# Side-chain replacements in a nanobody against a tetratricopeptide repeat protein

Target, a tetratricopeptide repeat protein (possibly one domain): MRYEEFLSRYKDAYGAWELGTGDPRTALTALAELVPQIDDPDRQQTAIFLLGEWEAELSPETQERMSRASAVVADAQGASGSTEERIEQAEAAMRQVTAIAQETTDESEQYTLLALNEPLALLVDSWRAEP

Starting nanobody, numbered sequentially rather than by antibody convention: EVQLVESGGGLVQPGGSLRLSCAASGFDLFLYPMSWVRQAPGKGLEWVSYISPRGSWKNYADSVKGRFTISRDNSKNTLYLQMNSLRAEDTASYYCARYDYDVEGLDVWGQGTLVTVSS

Structure prediction before any mutation:
């Protein structure tokens, strides 16, 4: 199937849930069965990520992992000290986020959590490039 | 063609407010985590804010927390940054950027919009 067709079905199901007229677990199961039918393998990965984001809104366990990872990132961004001390704290935070991502075997959850390391990686690169 | 275009920058006095917009074309914003990144004159890139594809998760740099709000309107395919209580140190070019899983990083950037906070 074309990715645009998958995305249209996803948007319809998500919209129904927002209106209180759809069961999100049933919809997620049905959409997950469509992912292997997507013609483009790169778009299959995008679809997995998209389903994982919706799953996160429904799962207390994923919500707790996302909340902990977000707090780790926020604490590292508020770190004080020398540039080197701030870099060390950001790199430690990135390791903590990675460890949180490893608590689950769900690939979509892992990718969603690991995306939170990008703000920290960018910050470290910026600090190292300062004169 | 995949593009991001920022707008809404300008000159503003300290304590003022601006709302930046980031219009996406050629892809659905709904599918991607998005970030705002800024670069002060003569400085490196500083990450400002992150939002998940549906907006469930938002993060902010400590320097802007409580003053800036990231949001998205997926029906308009547009990302926003509401900036309140602006300070001189917020003077920078502001970029929106798309996170992509396949490259594990920010792969599409806008051209930037300049925000100047000055008396």
């Amino acid at each position: 199937m074309r990715y645009e067709e998958f995305l249209s079905r996803y948007k319809d199901a998500y919209g129904a849930w927002e209106l209180g007229t759809g069961d999100p677990r049933t919809a997620l199961t049905a959409l997950a069965e469509l992912v292997p039918q997507i013609d483009d393998p790169d778009r299959q990965q995008t679809a997995i990520f998209l389903l994982g984001e919706w799953e996160a809104e429904l799962s207390p366990e994923t919500q707790e992992r996302m909340s902990r990872a977000s707090a780790v990132v926020a604490d590292a961004q508020g770190a004080s000290g020398s540039t080197e001390e701030r870099i060390e704290q950001a790199e430690a935070a990135m390791r903590q986020v990675t460890a949180i991502a490893q608590e689950t075997t769900d690939e979509s959850e892992q990718y969603t959590l690991l995306a939170l390391n990008e703000p920290l990686a960018l910050l470290v690169d910026s600090w190292r490039a300062e004169p | 063609e995949v593009q991001l275009v920022e707008s809404g920058g300008g000159l503003v006095q300290p304590g003022g407010s601006l709302r930046l917009s980031c219009a996406a074309s050629g892809f659905d914003l709904f599918l991607y985590p998005m970030s705002w990144v800024r670069q002060a004159p003569g400085k490196g890139l500083e990450w400002v804010s992150y939002i998940s594809p549906r907006g469930s998760w938002k993060n902010y740099a400590d320097s802007v927390k409580g003053r800036f709000t990231i949001s998205r309107d997926n029906s308009k395919n547009t990302l926003y940054l509401q900036m309140n209580s602006l300070r001189a140190e917020d003077t920078a070019s502001y970029y929106c950027a798309r996170y992509d899983y396949d490259v594990e990083g920010l792969d599409v950037w806008g051209q930037g919009t300049l925000v100047t906070v000055s008396s």

All structures and binding outcomes here are computed predictions, not measurements.

## Candidate 1

Problem: In which direction does p.Trp57Tyr, in the binder's CDR2 loop, push predicted binding?

Solution: Nowhere; it stays about level. Neither aromatic side chain yields a reliable placement on the target, so there are no contacts to compare. The starting design remains the reference, the best design so far.

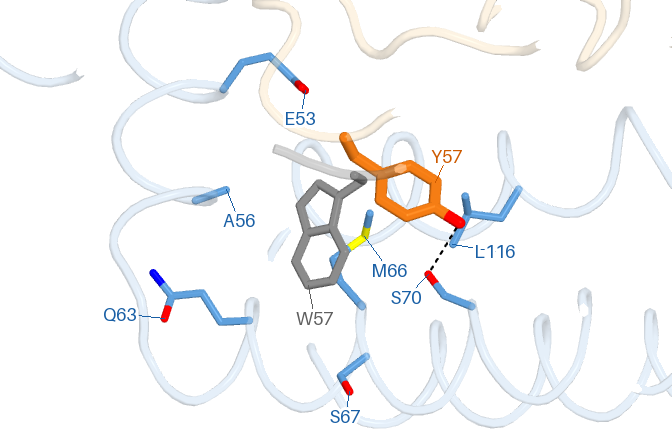
Close-up of p.Trp57Tyr, with the old side chain gray, the new one orange, and target residues including Gln63 and Met66 blue. The close-ups each come from a single predicted structure, whose polar contacts are dashed; the description keeps to bonds found in a majority of the models.

## Candidate 2

Problem: Does p.Pro33Val, in CDR1, strengthen predicted binding?

Solution: Yes, and this candidate becomes the reference. The previously unsettled binder now has a defined placement, with Val33 resting against target Tyr111 and Ala115 and making a backbone hydrogen bond to Tyr111. A small, branched hydrophobic side chain plausibly suits this helical surface, and removing proline also frees a backbone amide.

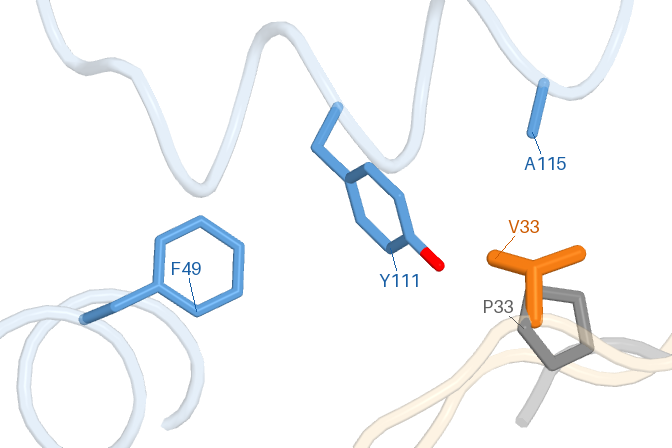
The p.Pro33Val site with target Phe49, Tyr111 and Ala115.

## Candidate 3

Problem: Is p.Arg54Phe/p.Trp57Ile, in CDR2, a gain or a loss for modelled binding?

Solution: Seemingly a loss, so the reference stays. Binder Arg54 had formed a salt bridge with target Glu53 and a hydrogen bond to Tyr10, while binder Trp57 lay against target Gln63 and Met66. The candidate cannot be placed reliably. Phenylalanine may suit those polar partners poorly, or position 57 may need a ring; the two effects cannot be separated.

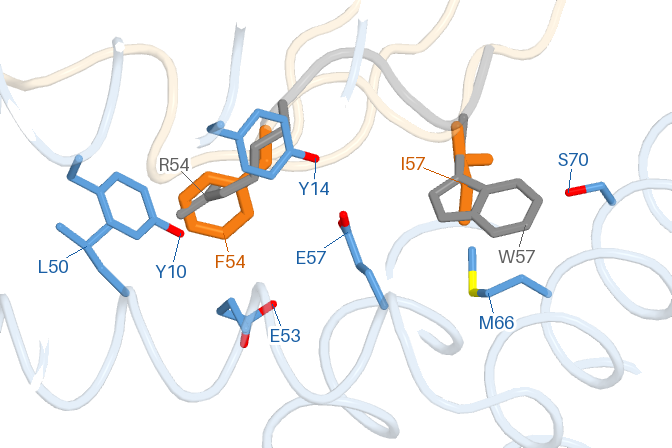
The p.Arg54Phe/p.Trp57Ile sites with target residues including Tyr10, Glu53 and Met66.

## Candidate 4

Problem: Should I expect p.Asp100Ser/p.Tyr101Arg, in CDR3, to boost binding?

Solution: Yes, a boost is predicted, and both replacements are kept. Binder Tyr101 had touched target Tyr111 and Leu114; arginine keeps the Tyr111 contact and hydrogen-bonds to target Gln110. Binder Tyr99 picks up Leu114, while binder Arg54 leaves target Leu50. Position 100 has no stable contact in either form. The more positive loop may suit this acidic target, but neither replacement can be credited alone.

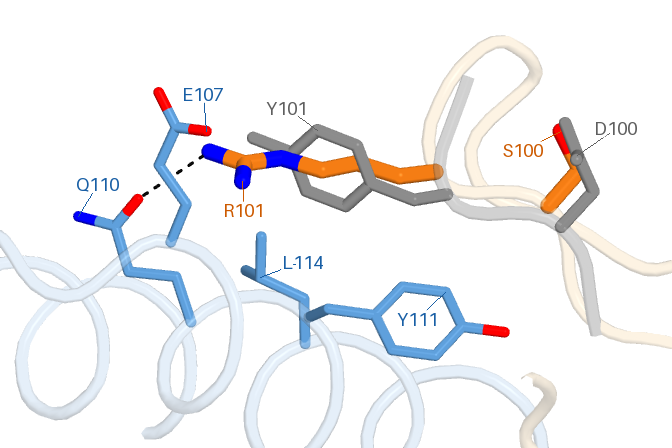
The p.Asp100Ser/p.Tyr101Arg sites with target Glu107, Gln110, Tyr111 and Leu114.

## Candidate 5

Problem: Briefly: p.Glu104Gln, in CDR3, and predicted binding?

Solution: Essentially no effect, and the reference stands. Both side chains only graze target Glu118, probably too lightly for the charge to matter. Binder Arg54 gains a hydrogen bond to target Tyr10 without evident benefit.

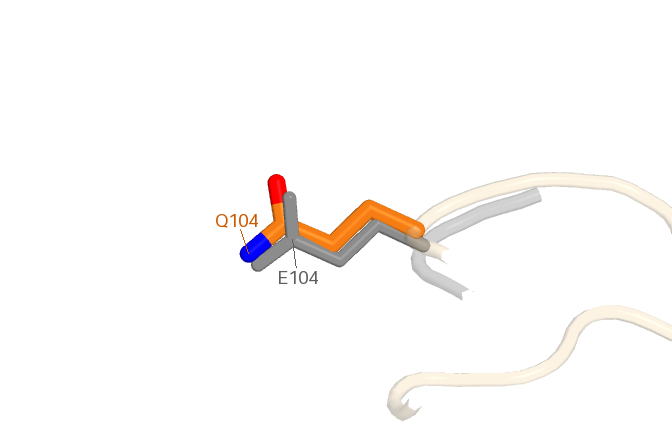
The p.Glu104Gln site, with no target residue near enough to draw.

## Candidate 6

Problem: Does p.Pro53Arg/p.Tyr99Leu/p.Arg101Met, spanning CDR2 and CDR3, disrupt the modelled association?

Solution: Yes, it is predicted to weaken, and the candidate is dropped. Binder Arg53 forms a salt bridge with target Glu53, which proline simply touched. However, binder Leu99 trades target Leu114 for Glu118, and binder Met101 cannot keep the hydrogen bond to target Gln110. Elsewhere in the binder, Val103 gains contacts while Val37, Arg54 and Trp57 lose some. The cause is unresolved, but a new salt bridge evidently guarantees nothing.

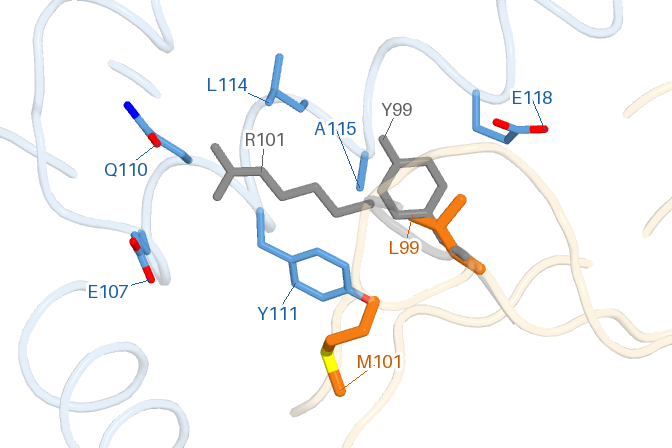
The p.Tyr99Leu/p.Arg101Met sites with target residues including Gln110, Tyr111, Leu114 and Glu118.

## Candidate 7

Problem: In which direction does p.Ser56Gly, in CDR2, push computed binding?

Solution: Neither way appreciably, so the reference holds. Serine had hydrogen-bonded to target Glu57, whereas glycine only brushes that residue and target Tyr14. Binder Trp57 also loses target Thr62. The hydrogen bond may be worth little because water can satisfy the same groups.

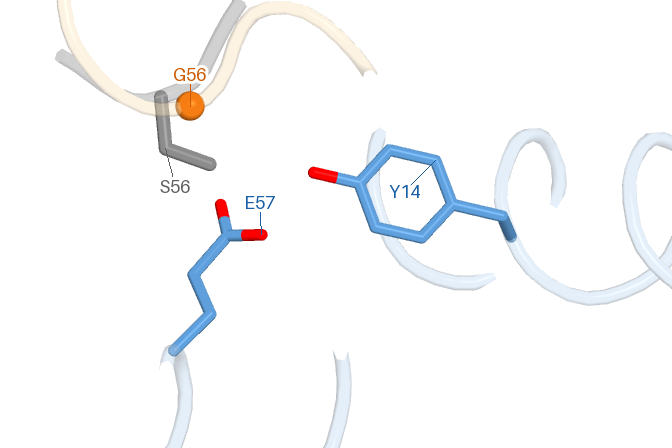
The p.Ser56Gly site with target Tyr14 and Glu57.

## Candidate 8

Problem: Does p.Arg101Lys, in CDR3, strengthen predicted binding?

Solution: No, it stays about the same, and arginine is retained. Lysine still lies against target Tyr111 but lacks the hydrogen bond to Gln110. Binder Arg54 and Tyr99 stop packing against target Glu57 and Leu114, respectively. A long, positive side chain may matter more here than that particular bond.

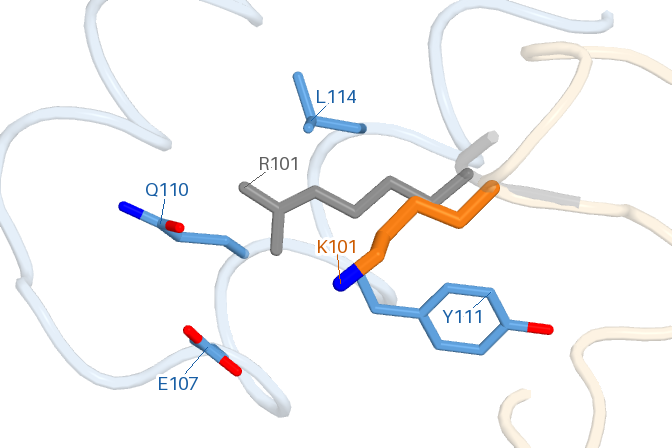
The p.Arg101Lys site with target Glu107, Gln110, Tyr111 and Leu114.

## Candidate 9

Problem: Would you call p.Asp28Ile/p.Asn59Pro/p.Gly105Pro, in CDR1, CDR2 and CDR3 respectively, a gain or a loss?

Solution: A large predicted loss, so nothing is kept. Binder Asn59 had rested on target Leu116, while binder Asp28 and Gly105 only skimmed target Leu7 and Glu118, respectively. No dependable bound arrangement remains. Proline restricts the backbone and removes an amide hydrogen, so either new proline could distort the binder, though no replacement is tested alone.

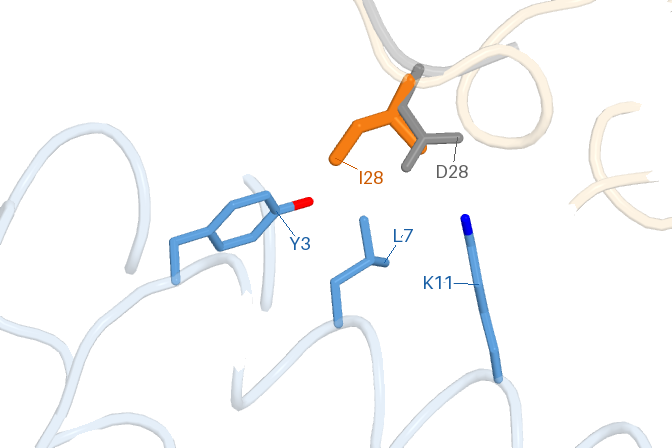
The p.Asp28Ile site, with the candidate overlaid on the reference's pose, beside target Tyr3, Leu7 and Lys11.

## Candidate 10

Problem: Should I expect p.Trp57Tyr/p.Glu104Gln, in CDR2 and CDR3, to boost binding?

Solution: No, expect little change; the reference stays. The smaller ring at 57 keeps target Met66 but gives up Glu57 and Thr62. Binder Gln104 loses its faint touch on target Glu118, and binder Arg101 its hydrogen bond to target Gln110. An aromatic ring against Met66 may be all that position 57 needs.

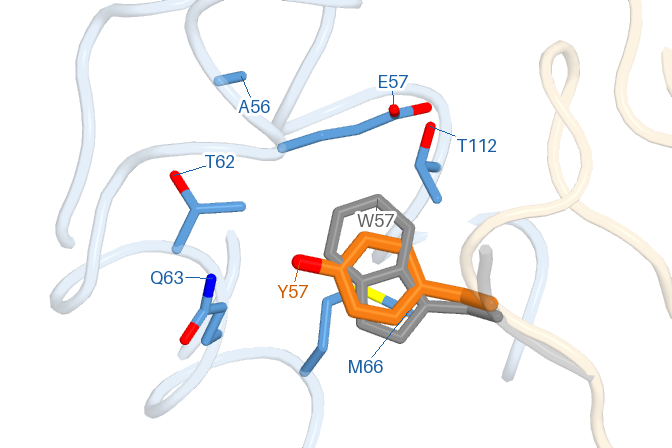
The p.Trp57Tyr site with target residues including Glu57, Thr62 and Met66.

## Candidate 11

Problem: Briefly: p.Arg54Gln, in CDR2, and modelled binding?

Solution: No real effect, and arginine stays. It forms salt bridges with target Glu53 and Glu57 and leans on Tyr10 and Tyr14, whereas glutamine makes only glancing contacts. Binder Pro53 gains target Tyr111, and binder Trp57 loses target Glu57. The contacts do not explain this tolerance; perhaps the salt bridges barely repay the cost of shedding water.

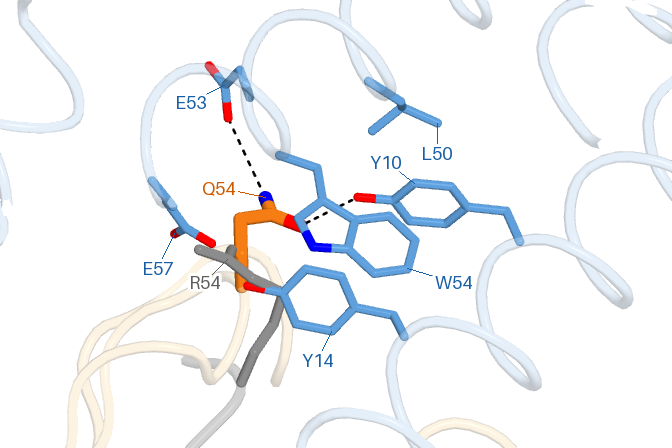
The p.Arg54Gln site with target residues including Tyr10, Tyr14, Glu53 and Glu57.

## Candidate 12

Problem: Does p.Leu106Tyr, in CDR3, disrupt the modelled association?

Solution: No, it is predicted to promote it, giving a new reference. Both side chains sit against target Glu118, but binder framework residues Tyr60 and Asp62 now make backbone hydrogen bonds to target Gln77. Tyrosine's polar-tipped ring may suit an acidic neighbour better, and the added contacts suggest a shift in how the binder sits.

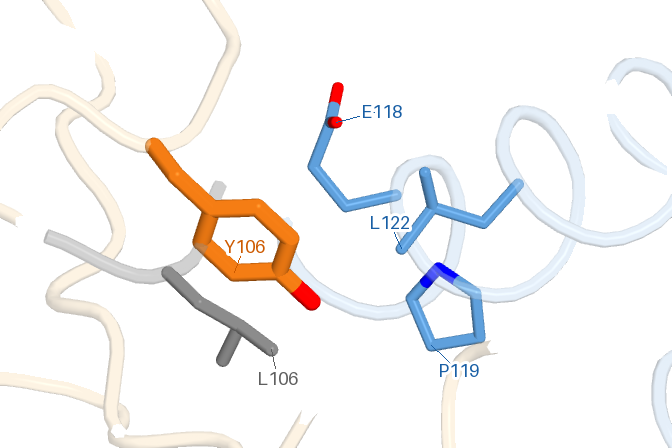
The p.Leu106Tyr site with target Glu118, Pro119 and Leu122.

## Candidate 13

Problem: In which direction does p.Leu29Phe/p.Trp57Tyr/p.Gly105Ser, across CDR1, CDR2 and CDR3, push predicted binding?

Solution: Upward, and all three replacements join the reference. Binder Ser105 hydrogen-bonds to target Glu118, which glycine scarcely reached. Binder Tyr57 keeps target Met66 and exchanges Glu57 and Thr62 for Gln63. Position 29 has no lasting contact before or after. Since p.Trp57Tyr brings no gain in earlier candidates, serine is a plausible contributor, but its effect is not isolated.

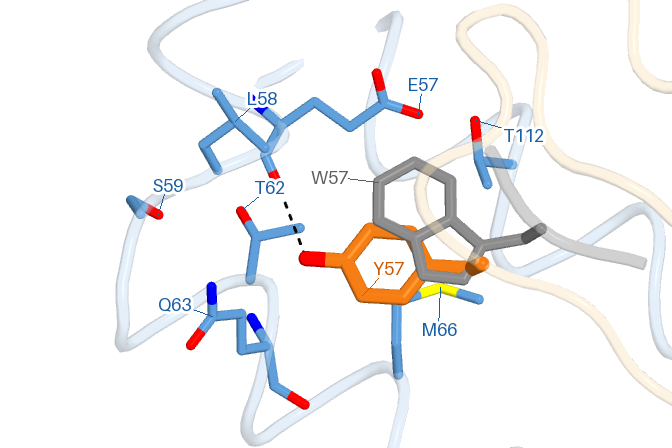
The p.Trp57Tyr site with target residues including Thr62, Gln63 and Met66.

## Candidate 14

Problem: Does p.Tyr50Thr/p.Tyr99Met, in CDR2 and CDR3, strengthen computed binding?

Solution: No, it is about level, and both tyrosines stay. Binder Tyr50 had touched target Met66, Ala115 and Leu116 and hydrogen-bonded to the Thr112 backbone; threonine merely grazes target Pro119. Binder Met99 preserves the backbone hydrogen bond to target Tyr111 and most packing, but loses Leu114. Binder Arg101 and Ser105 lose their hydrogen bonds. New contacts from binder Trp47 and Arg101 to target Val73 and Phe49, respectively, may compensate.

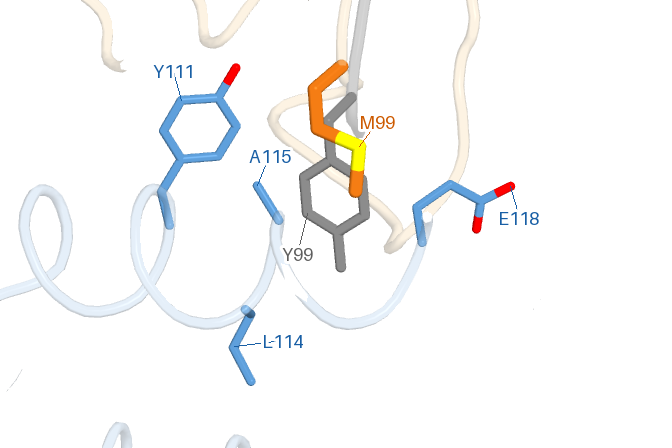
The p.Tyr99Met site with target Tyr111, Leu114, Ala115 and Glu118.

## Candidate 15

Problem: Is p.Gly55Leu/p.Ser56His/p.Tyr106Arg, spanning CDR2 and CDR3, a gain or a loss for predicted binding?

Solution: Seemingly a large loss, so the reference stands. Binder Leu55 brushes target Tyr14 and Glu18, where glycine made no stable contact. Binder His56 adds target Trp17 and a hydrogen bond to Glu57, and binder Arg106 adds target Leu122 and a salt bridge to Glu118. Yet binder Arg54 loses target Trp54, and binder Asn59 loses target Ser70 and Leu116. Extra bulk may displace CDR2, though losing the ring at 106 could also matter.

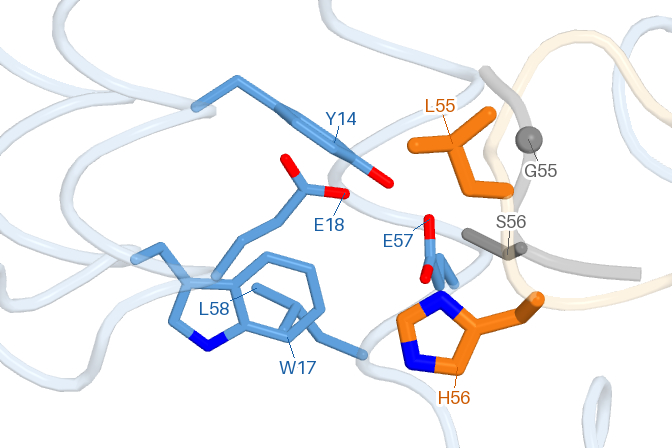
The p.Gly55Leu/p.Ser56His sites with target residues including Tyr14, Trp17, Glu18 and Glu57.

## The resulting design

Candidate 13 is the best overall, with a confidently modelled interface and far better predicted binding than the start. It carries p.Leu29Phe/p.Pro33Val/p.Trp57Tyr/p.Asp100Ser/p.Tyr101Arg/p.Gly105Ser/p.Leu106Tyr.

Final sequence: EVQLVESGGGLVQPGGSLRLSCAASGFDFFLYVMSWVRQAPGKGLEWVSYISPRGSYKNYADSVKGRFTISRDNSKNTLYLQMNSLRAEDTASYYCARYSRDVESYDVWGQGTLVTVSS

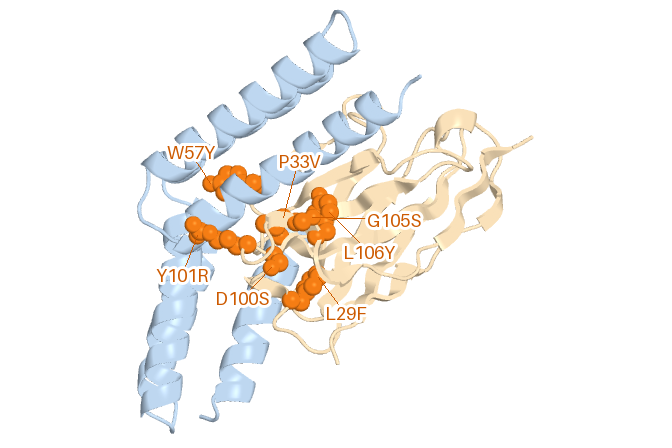
The final complex, with the target pale blue, the binder pale orange, and side chains that differ from the start as orange spheres.

## What this target wants from a binder

The predictions favor hydrophobic coverage of the target helix around Tyr111 and Ala115, supplied by binder Val33, Tyr50 and Tyr99. Small, branched Val33 has direct support, whereas the two tyrosines tolerate joint replacement. Along the same helix, they favor a long, positive side chain at binder position 101, tyrosine at 106 against target Glu118, and possibly a small hydrogen-bond donor at 105.

Around this core, the favored binder places an aromatic residue at 57 on target Met66, a polar or positive one at 54 near target Glu53, and Asn59 by target Ser70 and Leu116. Binder Phe30 and Leu31 cover target Leu50. In the framework, Val37, Leu45 and Trp47 surround target Leu122, while Tyr60 and Asp62 reach target Gln77.

The predictions disfavor proline at binder position 33. They also disfavor several combinations: Phe54 with Ile57; Arg53 with Leu99 and Met101; Ile28 with prolines at 59 and 105; and bulky residues at 55 and 56 with Arg106. Overall, they favor preserving the wider fit over adding local salt bridges.